# Mutating a minibinder against an oxidoreductase C-terminal domain-containing protein

Our target was an oxidoreductase C-terminal domain-containing protein from Actinomycetes.

Target sequence: MPWFWSDQFDLKLQIAGLWTGHDYYVVRGVPERESFSVLYYRDDDLMAVASVNAPSDYMVVRKALTQESTIRAEDARDVSVSLRELIRPLPGNVRRRRRRP

Starting minibinder: GVTITIKEGEEEATMTVIGKAKDIEEVIYEIAEKVLEIMARRFKDSPSGRDVVRLVLYIRASFIKKRLKKLPEKKIIIQDFHFNNGNQ

Co-folded model of the target and the binder:
């Protein structure tokens, strides 16, 4: 899974995945305030994130992309809820994960 | 001018860019495109890897260009770009 980051002055640019072939995206946060994430989807499958000054969003999506998990697009628009609380297993994955010590 | 150095590790590469603020403003788009081109080539990306470049152009135009204009012409800038090498 491709990833990229760079600190451009006081901007943290962070990308996980590639959004080639997406059919829609969700903007979470406020671009004009220089803090936001763009989550990319194809057929409701989360594909990628591009974040500006939103490192928590980036880390959550990067983790979801590597762990057979997703975030529903409808839920991602609400910045009052952390993306960490919104991670769901992909359909058909019902296994519980053990907590790491 | 601008000095560009690439250091490649097993899983991560870092591209370091050093130059004056004026010089970096002129080439920062090409630097970002170069990084994204390497990533696209390594990950079986389609020609539409240009969508990432469009986002970088938007961020450059909306946020980064203003910051570069505030710097004295002779200011030396060091910027690092980090990306995975595509070796899985």
């Amino acid at each position: 899974m491709p990833w990229f980051w760079s600190d451009q002055f006081d901007l943290k640019l962070q990308i996980a995945g590639l959004w080639t072939g997406h059919d829609y995206y969700v903007v979470r946060g406020v671009p004009e305030r220089e803090s936001f994430s763009v989550l990319y989807y194809r057929d409701d499958d989360l594909m990628a994130v591009a974040s500006v000054n939103a490192p928590s969003d980036y880390m959550v999506v990067r983790k979801a992309l590597t762990q057979e998990s997703t975030i529903r697009a409808e839920d991602a628009r609400d910045v009052s809820v952390s993306l960490r609380e919104l991670i769901r297993p992909l359909p058909g994955n019902v296994r519980r994960r053990r907590r790491r010590p | 001018g601008v000095t560009i150095t690439i250091k490649e590790g097993e899983e991560e590469a870092t591209m370091t860019v050093i130059g004056k603020a004026k010089d970096i403003e002129e080439v920062i788009y090409e630097i970002a495109e170069k990084v994204l081109e390497i990533m696209a080539r390594r990950f079986k990306d389609s020609p539409s890897g240009r969508d990432v470049v469009r986002l970088v152009l938007y961020i450059r135009a909306s946020f980064i260009k203003k910051r570069l204009k505030k710097l004295p012409e002779k200011k030396i800038i060091i910027q690092d770009f980090h990306f995975n090498n595509g070796n899985q």

Every structure and binding outcome that follows was predicted by computer, and none was measured.

## Round 1: Phe43→Val + Ser48→Ala + Phe81→Ala

We began in three parts of the binder. Phe43, in the first helix, rested on the target's Pro2. Ser48, in the second helix, hydrogen-bonded to the target's Thr20, and Phe81, in the third strand, lay against its Phe4, Ser6 and Gln8.

After these mutations, predicted affinity was far lower, and we kept the starting design as the parent sequence. No reliable complex emerged. Removing two aromatic rings and a hydroxyl probably cost too much, though we could not divide the blame.

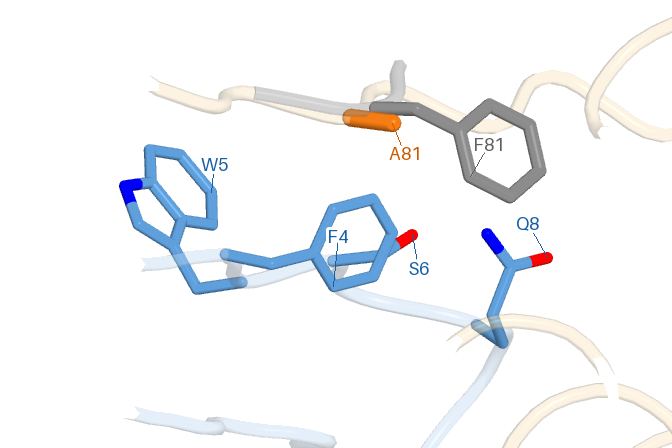
The binder's Phe81→Ala beside target Phe4, Trp5, Ser6 and Gln8, with the old side chain gray, the new one orange and the target's residues blue. These views use one predicted model apiece and draw its polar contacts as dashes; some don't hold up in repeat predictions, and the text doesn't count them.

## Round 2: Phe63→Met + Gln79→Leu + Asp80→Asn

The binder's Phe63, in the second helix, touched the target's Leu11, Pro31, Glu34 and Phe36. In the third strand, Gln79 grazed target Gln8 and Phe9, while Asp80 made a backbone hydrogen bond with target Ser6.

This variant was predicted to associate more readily, and it became the parent sequence. Met63 kept target Leu11 and Glu34, Leu79 settled against target Gln8, and Asn80 added a backbone hydrogen bond with that glutamine. The whole binder shifted, bringing its Met39 onto target Ile15 and Trp19 and its Phe43 onto Trp19, while a few other contacts lapsed. That reseating may explain the gain, but no single mutation could claim it.

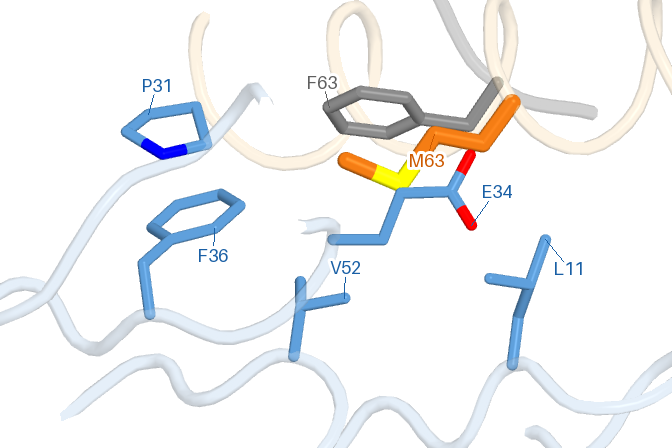
The binder's Phe63→Met among target Leu11, Pro31, Glu34, Phe36 and Val52.

## Round 3: Val53→Ser + Leu55→Tyr + Arg67→Lys

All three sites lay in the binder's second helix. Val53 leaned on target Trp19 and Tyr40, and Leu55 brushed target Tyr25. Arg67 lay against target Phe9 and Leu11 and formed salt bridges with Asp10 and Glu34.

The takeaway was that modelled binding deteriorated sharply. Ser53 hydrogen-bonded to target Trp19 but left Tyr40, Tyr55 only skimmed the surface, and Lys67 kept arginine's partners. Elsewhere, binder Phe43 lost target Trp19 and binder Val56 lost target Phe36, so looser hydrophobic packing may have been responsible.

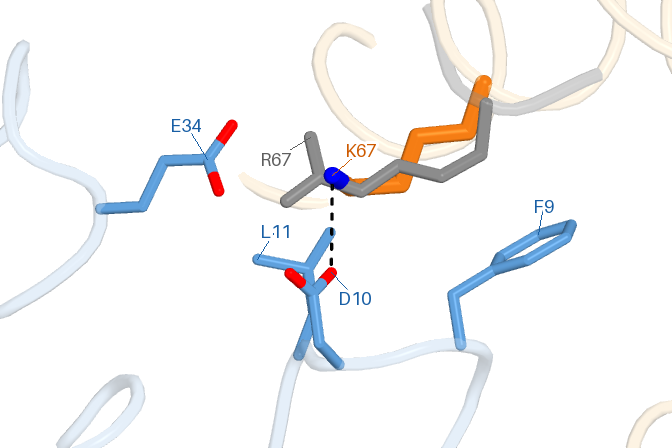
The binder's Arg67→Lys with target Phe9, Asp10, Leu11 and Glu34.

## Round 4: Phe43→Leu + Leu55→Phe + Leu71→Val

By now the binder's Phe43 reached target Pro2, Phe4 and Trp19. Leu55 sat at the fringe of target Tyr25, and Leu71, in the loop after the second helix, rested on target Phe9.

Mutated this way, the binder was expected to bind much less strongly. Leu43 touched target Leu18 and Trp19 but gave up Pro2 and Phe4, and neither Phe55 nor Val71 found a lasting partner. The smaller side chains at 43 and 71 apparently fell short.

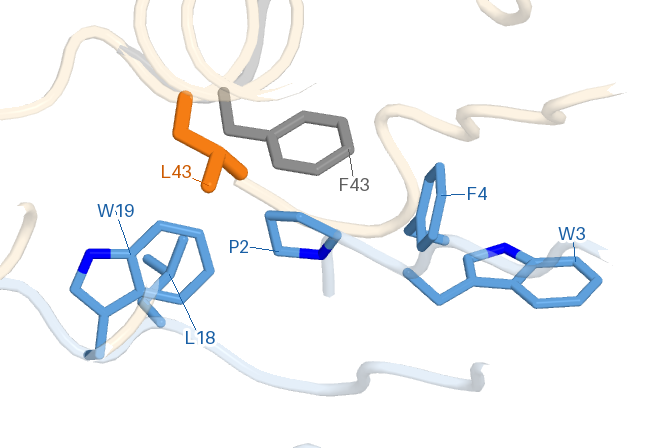
The binder's Phe43→Leu near target Pro2, Trp3, Phe4, Leu18 and Trp19.

## Round 5: Phe43→Tyr

Here we added just a hydroxyl to the binder ring that sat among target Pro2, Phe4 and Trp19.

Taken on its own, Phe43→Tyr appeared to strongly disfavor predicted binding. The binder could no longer be placed with confidence. Perhaps this largely nonpolar site offered the hydroxyl neither room nor a hydrogen-bonding partner.

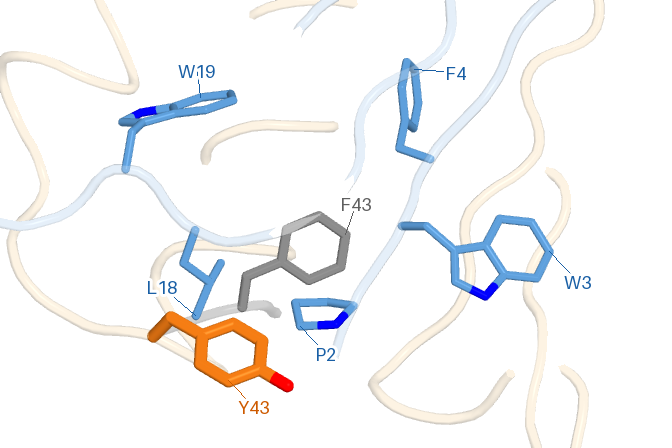
The binder's Phe43→Tyr near target Pro2, Trp3, Phe4, Leu18 and Trp19.

## Round 6: Leu68→Ala

The binder's Leu68, late in the second helix, pressed against target Phe9.

After Leu68→Ala, computed affinity was much lower. Alanine scarcely reached the ring, and although binder Ile77 moved onto it, distant contacts with target Ile15 and Trp19 disappeared. Leucine's bulk probably helped seat the whole binder.

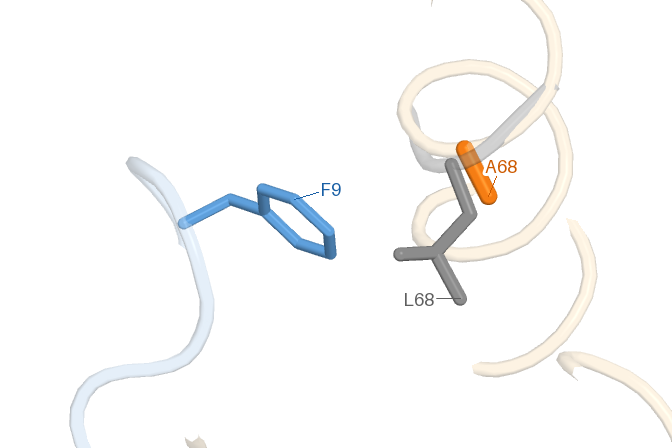
The binder's Leu68→Ala beside target Phe9.

## Round 7: Phe43→Met + Met63→Leu + Asn80→Lys

In the parent sequence, Phe43 met target Pro2, Phe4 and Trp19, and Met63 met target Leu11 and Glu34. Asn80 made backbone hydrogen bonds with target Ser6 and Gln8.

The target was predicted to associate far less readily with this variant. Leu63 kept methionine's partners, but Met43 lost target Phe4, Lys80 lost the bond to target Gln8, and binder Ser46 let go of target Thr20. Any of these losses might have contributed.

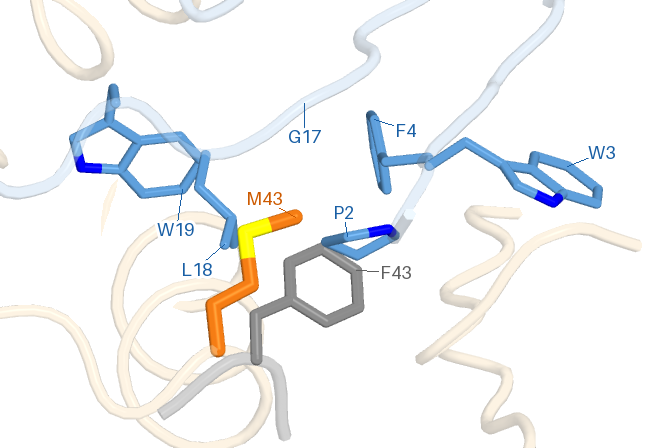
The binder's Phe43→Met near target Pro2, Phe4, Leu18 and Trp19.

## Round 8: Leu71→Phe

Next we put an aromatic ring on the binder's loop, where Leu71 touched target Phe9.

The upshot was a steep decline in predicted binding, with no dependable bound arrangement. Two phenylalanines can pack well together, but here the larger side chain may have been awkward to accommodate.

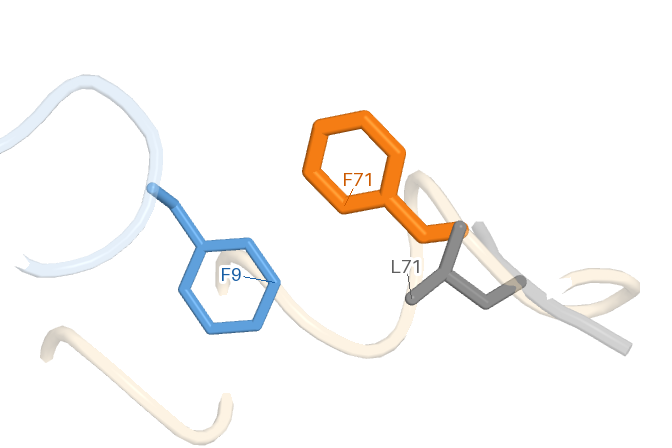
The binder's Leu71→Phe beside target Phe9.

## Round 9: Asn84→Gln

The binder's Asn84, in the third strand, lay against target Trp3 and paired with it backbone to backbone.

With glutamine there, the binder was expected to bind about as strongly, and the parent sequence stayed. Gln84 kept the same interactions, presumably because main-chain pairing cares little about an extra side-chain methylene.

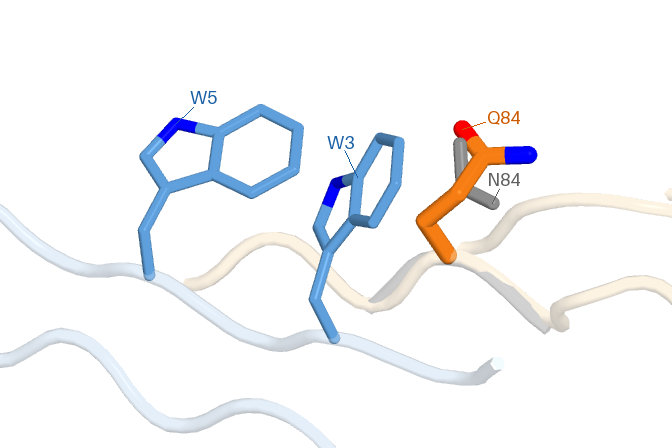
The binder's Asn84→Gln beside target Trp3 and Trp5.

## Round 10: Ser46→Asn + Val56→Ala + Ile59→Asn

Ser46, in the loop between the binder's helices, made a backbone hydrogen bond with target Thr20. In the second helix, Val56 sat on target Phe36, Val38 and Ala50, and Ile59 also touched that phenylalanine.

Taken together, these mutations appeared to weigh heavily against binding in the prediction. No trustworthy complex formed. Shrinking one hydrophobic side chain and making its neighbor polar plausibly spoiled the packing on the target's strands, although the loop mutation may also have mattered.

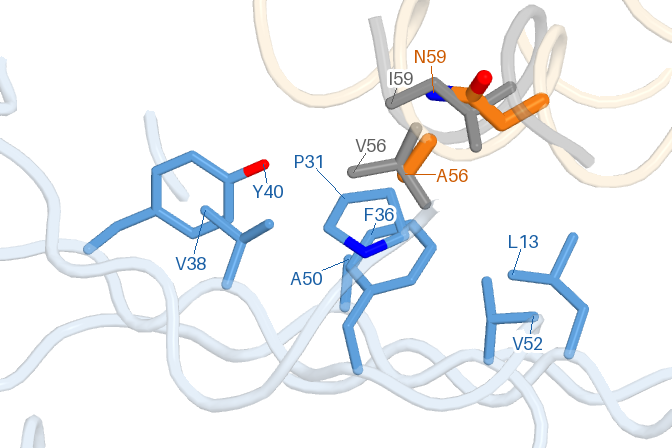
The binder's Val56→Ala + Ile59→Asn facing target Leu13, Phe36, Val38, Ala50 and Val52.

## Round 11: Phe43→Gln + Leu68→Val + Leu71→Phe

This round changed the binder's Phe43, which touched target Pro2, Phe4 and Trp19, along with both leucines resting on target Phe9.

After these mutations, modelled affinity was far lower, and the binder's position was unresolved. Phe71 had already been costly alone, so we learned little about the polar Gln43 or the shorter Val68.

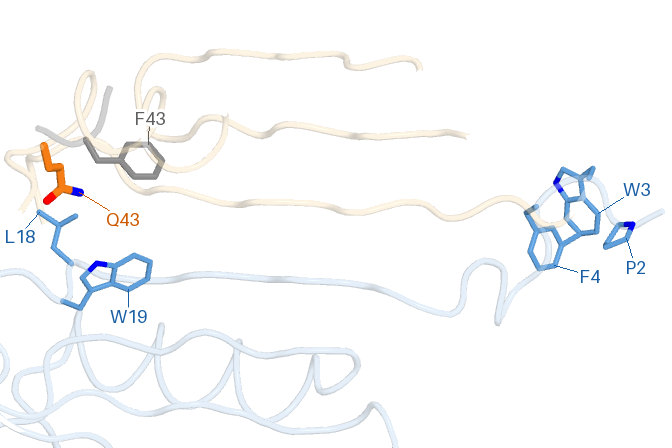
The binder's Phe43→Gln near target Pro2, Trp3, Phe4, Leu18 and Trp19.

## Round 12: Met63→Thr + Phe81→Leu + Gly86→Glu

The binder's Met63 contacted target Leu11 and Glu34, and Phe81 covered target Phe4, Ser6 and Gln8. Gly86, in the binder's tail, lightly touched target Met1 and Pro2.

This variant was predicted to associate much less readily, and it gave no credible complex to inspect. As in round 1, the ring at 81 was gone, which hinted at its value, but a polar threonine or a new charge could also have done the damage.

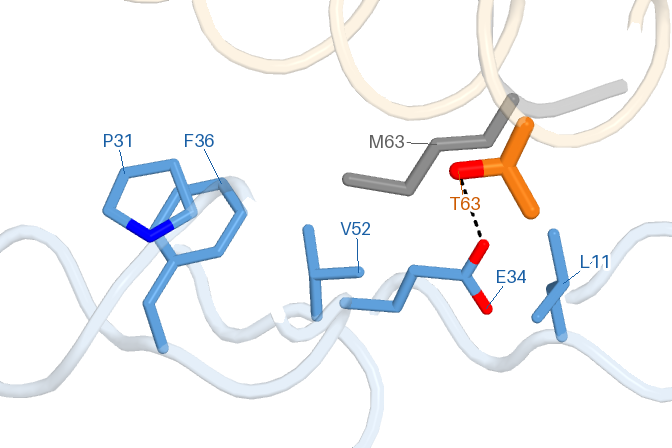
The binder's Met63→Thr among target Leu11, Pro31, Glu34, Phe36 and Val52.

## Round 13: Phe43→Ala + Ile59→Leu + Leu71→Phe

Beforehand, binder Phe43 lay on target Pro2, Phe4 and Trp19, binder Ile59 on target Phe36, and binder Leu71 on target Phe9.

The takeaway was a large loss in computed binding. Ala43 only brushed target Leu18, Leu59 had no steady partner, and binder Met39 and Asp45 came away from target Trp19. Phe71 did reach target Phe9 this time, so the ring could fit in some arrangements. A few gains elsewhere apparently could not make up for the lost packing.

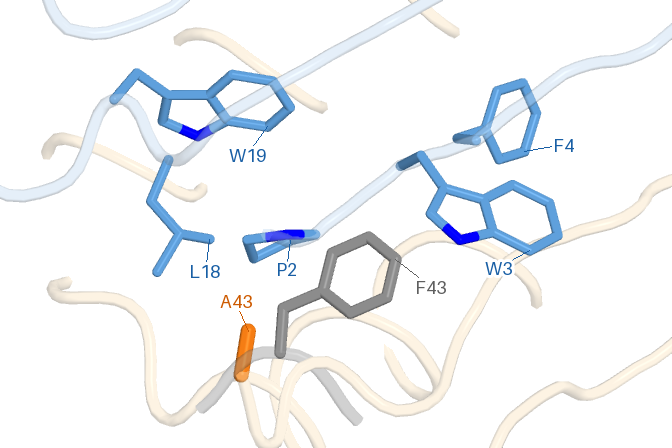
The binder's Phe43→Ala near target Pro2, Trp3, Phe4, Leu18 and Trp19.

## Round 14: Val56→Leu + Leu57→Ile + Arg67→Trp

Along the binder's second helix, Val56 met target Phe36, Val38 and Ala50, and Leu57 grazed target Leu13. Arg67 lay on target Phe9 and Leu11 while pairing with Asp10 and Glu34.

Mutated like this, the binder was expected to bind far less strongly, and its placement became uncertain. Tryptophan cannot form salt bridges, and leucine may have crowded the site at 56, but we could not separate these effects.

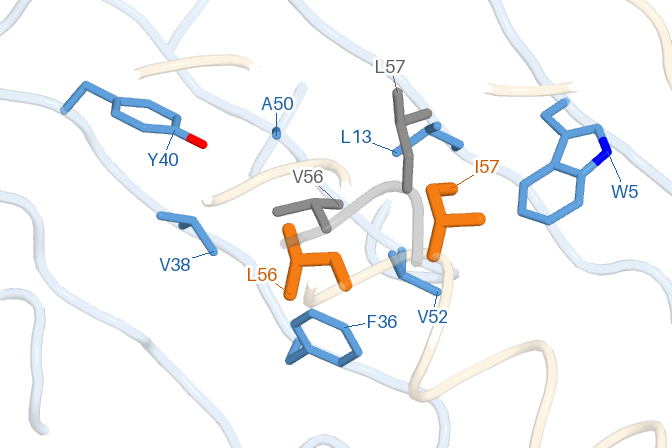
The binder's Val56→Leu + Leu57→Ile facing target Trp5, Leu13, Phe36, Val38 and Ala50.

## Round 15: Arg67→Lys

We then changed only the binder's Arg67, swapping one positive charge for another beside target Phe9, Asp10, Leu11 and Glu34.

By itself, Arg67→Lys appeared to strongly disfavor modelled binding. Lysine kept the packing and the salt bridges, so local contacts did not explain the result. As in round 3, binder Phe43 lost target Trp19 and binder Val56 lost target Phe36, and binder Val52 also left target Tyr25. Arginine's broad, flat guanidinium group may have held the helix in a better position.

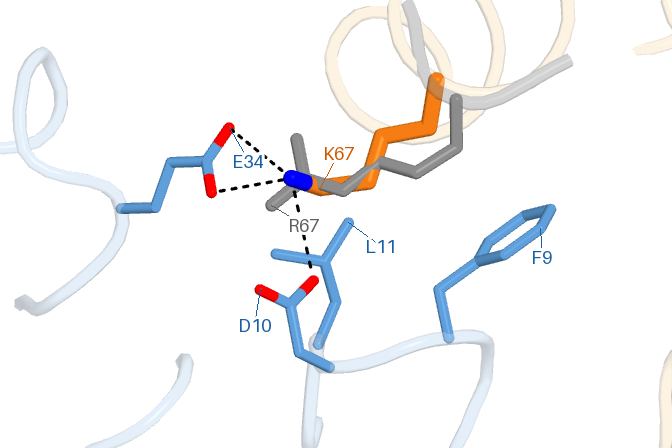
The binder's Arg67→Lys with target Phe9, Asp10, Leu11 and Glu34.

## Round 16: Leu79→Met

The binder's Leu79, in the third strand, rested against target Gln8.

After Leu79→Met, predicted affinity was much higher, and this became the parent sequence. Met79 touched the same glutamine, and binder Asn80 actually lost its backbone hydrogen bond there, so the contacts did not account for the gain. Perhaps a flexible, unbranched side chain simply fitted more comfortably.

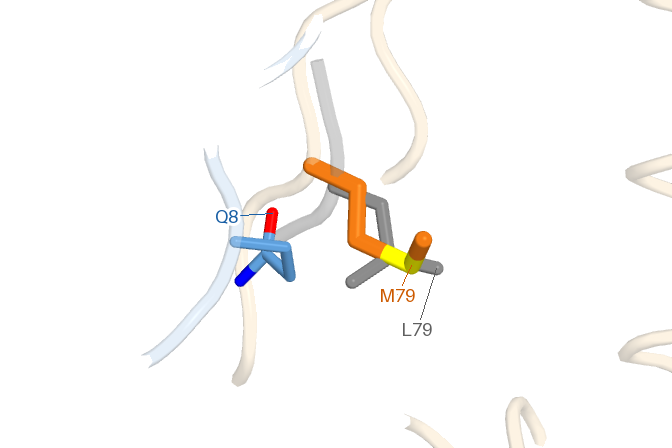
The binder's Leu79→Met beside target Gln8.

## Round 17: Glu37→Asp + Leu55→Met + Arg60→Phe

Neither Glu37, in the binder's first helix, nor Leu55 had a steady target contact. Arg60, in the second helix, hydrogen-bonded to target Ser6 and the backbone of Leu11, and lay against target Ser6, Leu13 and Val52.

This variant was predicted to associate more readily, so we carried all three mutations forward. Asp37 still had no partner, but Met55 reached target Tyr25, and Phe60 nestled among target Ser6, Gln8, Leu11, Leu13 and Val52. The binder's loop also rearranged, with Ser46 gaining hydrogen bonds to target Trp19 as Asp45 lost its own. A ring may have suited the partly hydrophobic site at 60 better than a charge, though it was never tested alone.

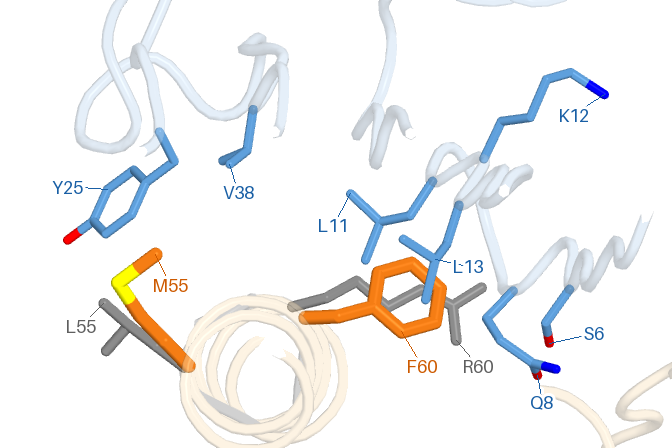
The binder's Arg60→Phe + Leu55→Met with target Ser6, Gln8, Leu11, Leu13 and Tyr25.

## Round 18: Met39→Leu + Asp45→His + Met63→Ile

The binder's Met39, in the first helix, touched target Phe4 and Ile15. Asp45, in the following loop, lay on target Trp19, and Met63 met target Leu11, Glu34 and Val52.

The upshot was that predicted binding held roughly steady, and we kept the parent sequence. His45 stayed on target Trp19, while Leu39 lost target Ile15 and Ile63 lost target Val52. Retaining hydrophobic side chains at 39 and 63 may have been enough.

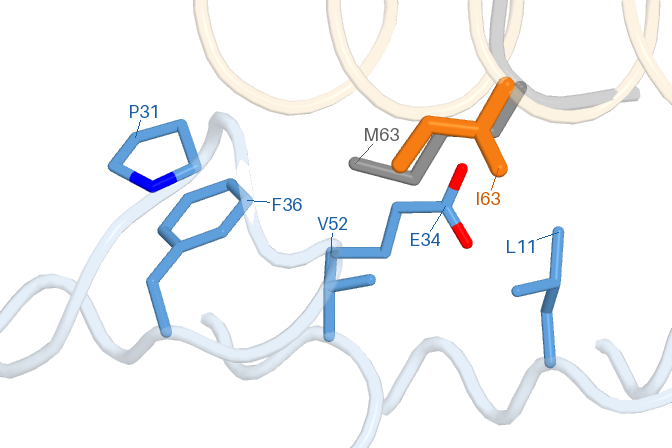
The binder's Met63→Ile among target Leu11, Pro31, Glu34, Phe36 and Val52.

## Round 19: Gln88→Phe

Gln88, at the binder's C-terminus, made only glancing contact with target Met1 and Trp3.

With phenylalanine there, the binder was expected to bind about as strongly, so the parent sequence stood. Phe88 settled on target Pro2, while binder Asp45 slipped off target Trp19. A contact made by a presumably mobile tail may have been worth little.

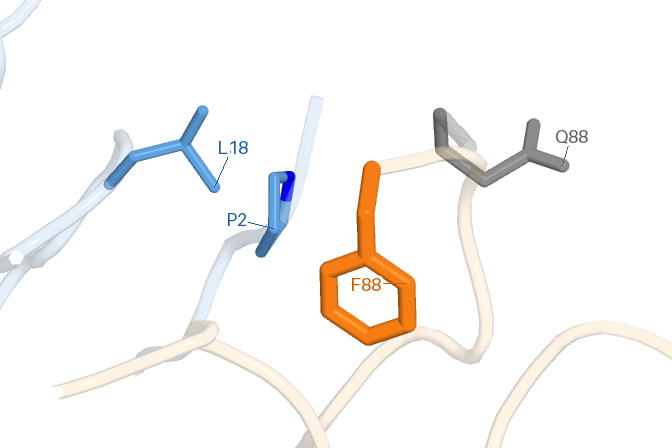
The binder's Gln88→Phe near target Pro2 and Leu18, with the old binder overlaid on the new pose.

## The resulting design

The best design came from round 17. Relative to the start, it carried Glu37→Asp + Leu55→Met + Arg60→Phe + Phe63→Met + Gln79→Met + Asp80→Asn. It was predicted to bind far better, with a confidently modelled interface.

Final sequence: GVTITIKEGEEEATMTVIGKAKDIEEVIYEIAEKVLDIMARRFKDSPSGRDVVRMVLYIFASMIKKRLKKLPEKKIIIMNFHFNNGNQ

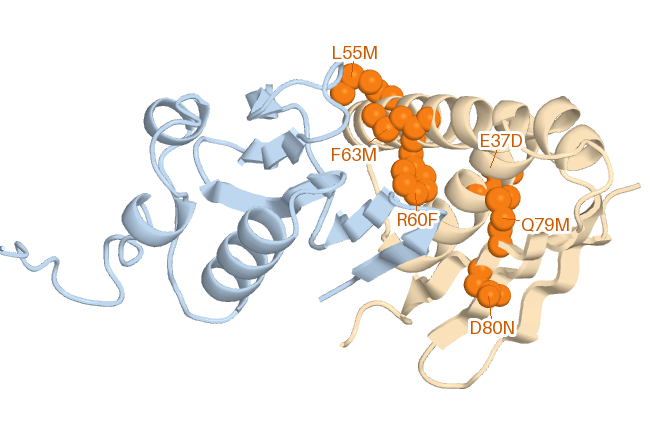
The whole final complex, with the target pale blue, the binder pale orange and side chains that differ from the start as orange spheres.

## What this target wanted from a binder

The predictions favored a binder strand running along target Trp3 to Gln8, held by backbone hydrogen bonds from binder positions 80, 82 and 84. On that strand, methionine clearly outdid leucine at 79, and the best design retained Phe81 and Phe83 against target Phe4.

They also favored a hydrophobic face on the binder's second helix. Val52, Val53 and Met55 covered the area around target Trp19 and Tyr25, while Val56, Ile59, Phe60 and Met63 lay across the target's strands. Most evidence here came from combined mutations. Single mutations made a firmer case for binder Phe43 near target Pro2, for Leu68 and Leu71 against target Phe9, and for Arg67 between target Asp10 and Glu34.

Binder positions 84 and 88 tolerated the changes tried, as did 39, 45 and 63 together. The predictions argued against shrinking Leu68, resizing Leu71 or trading Arg67 for lysine, and against replacing Phe43, where even an added hydroxyl was costly.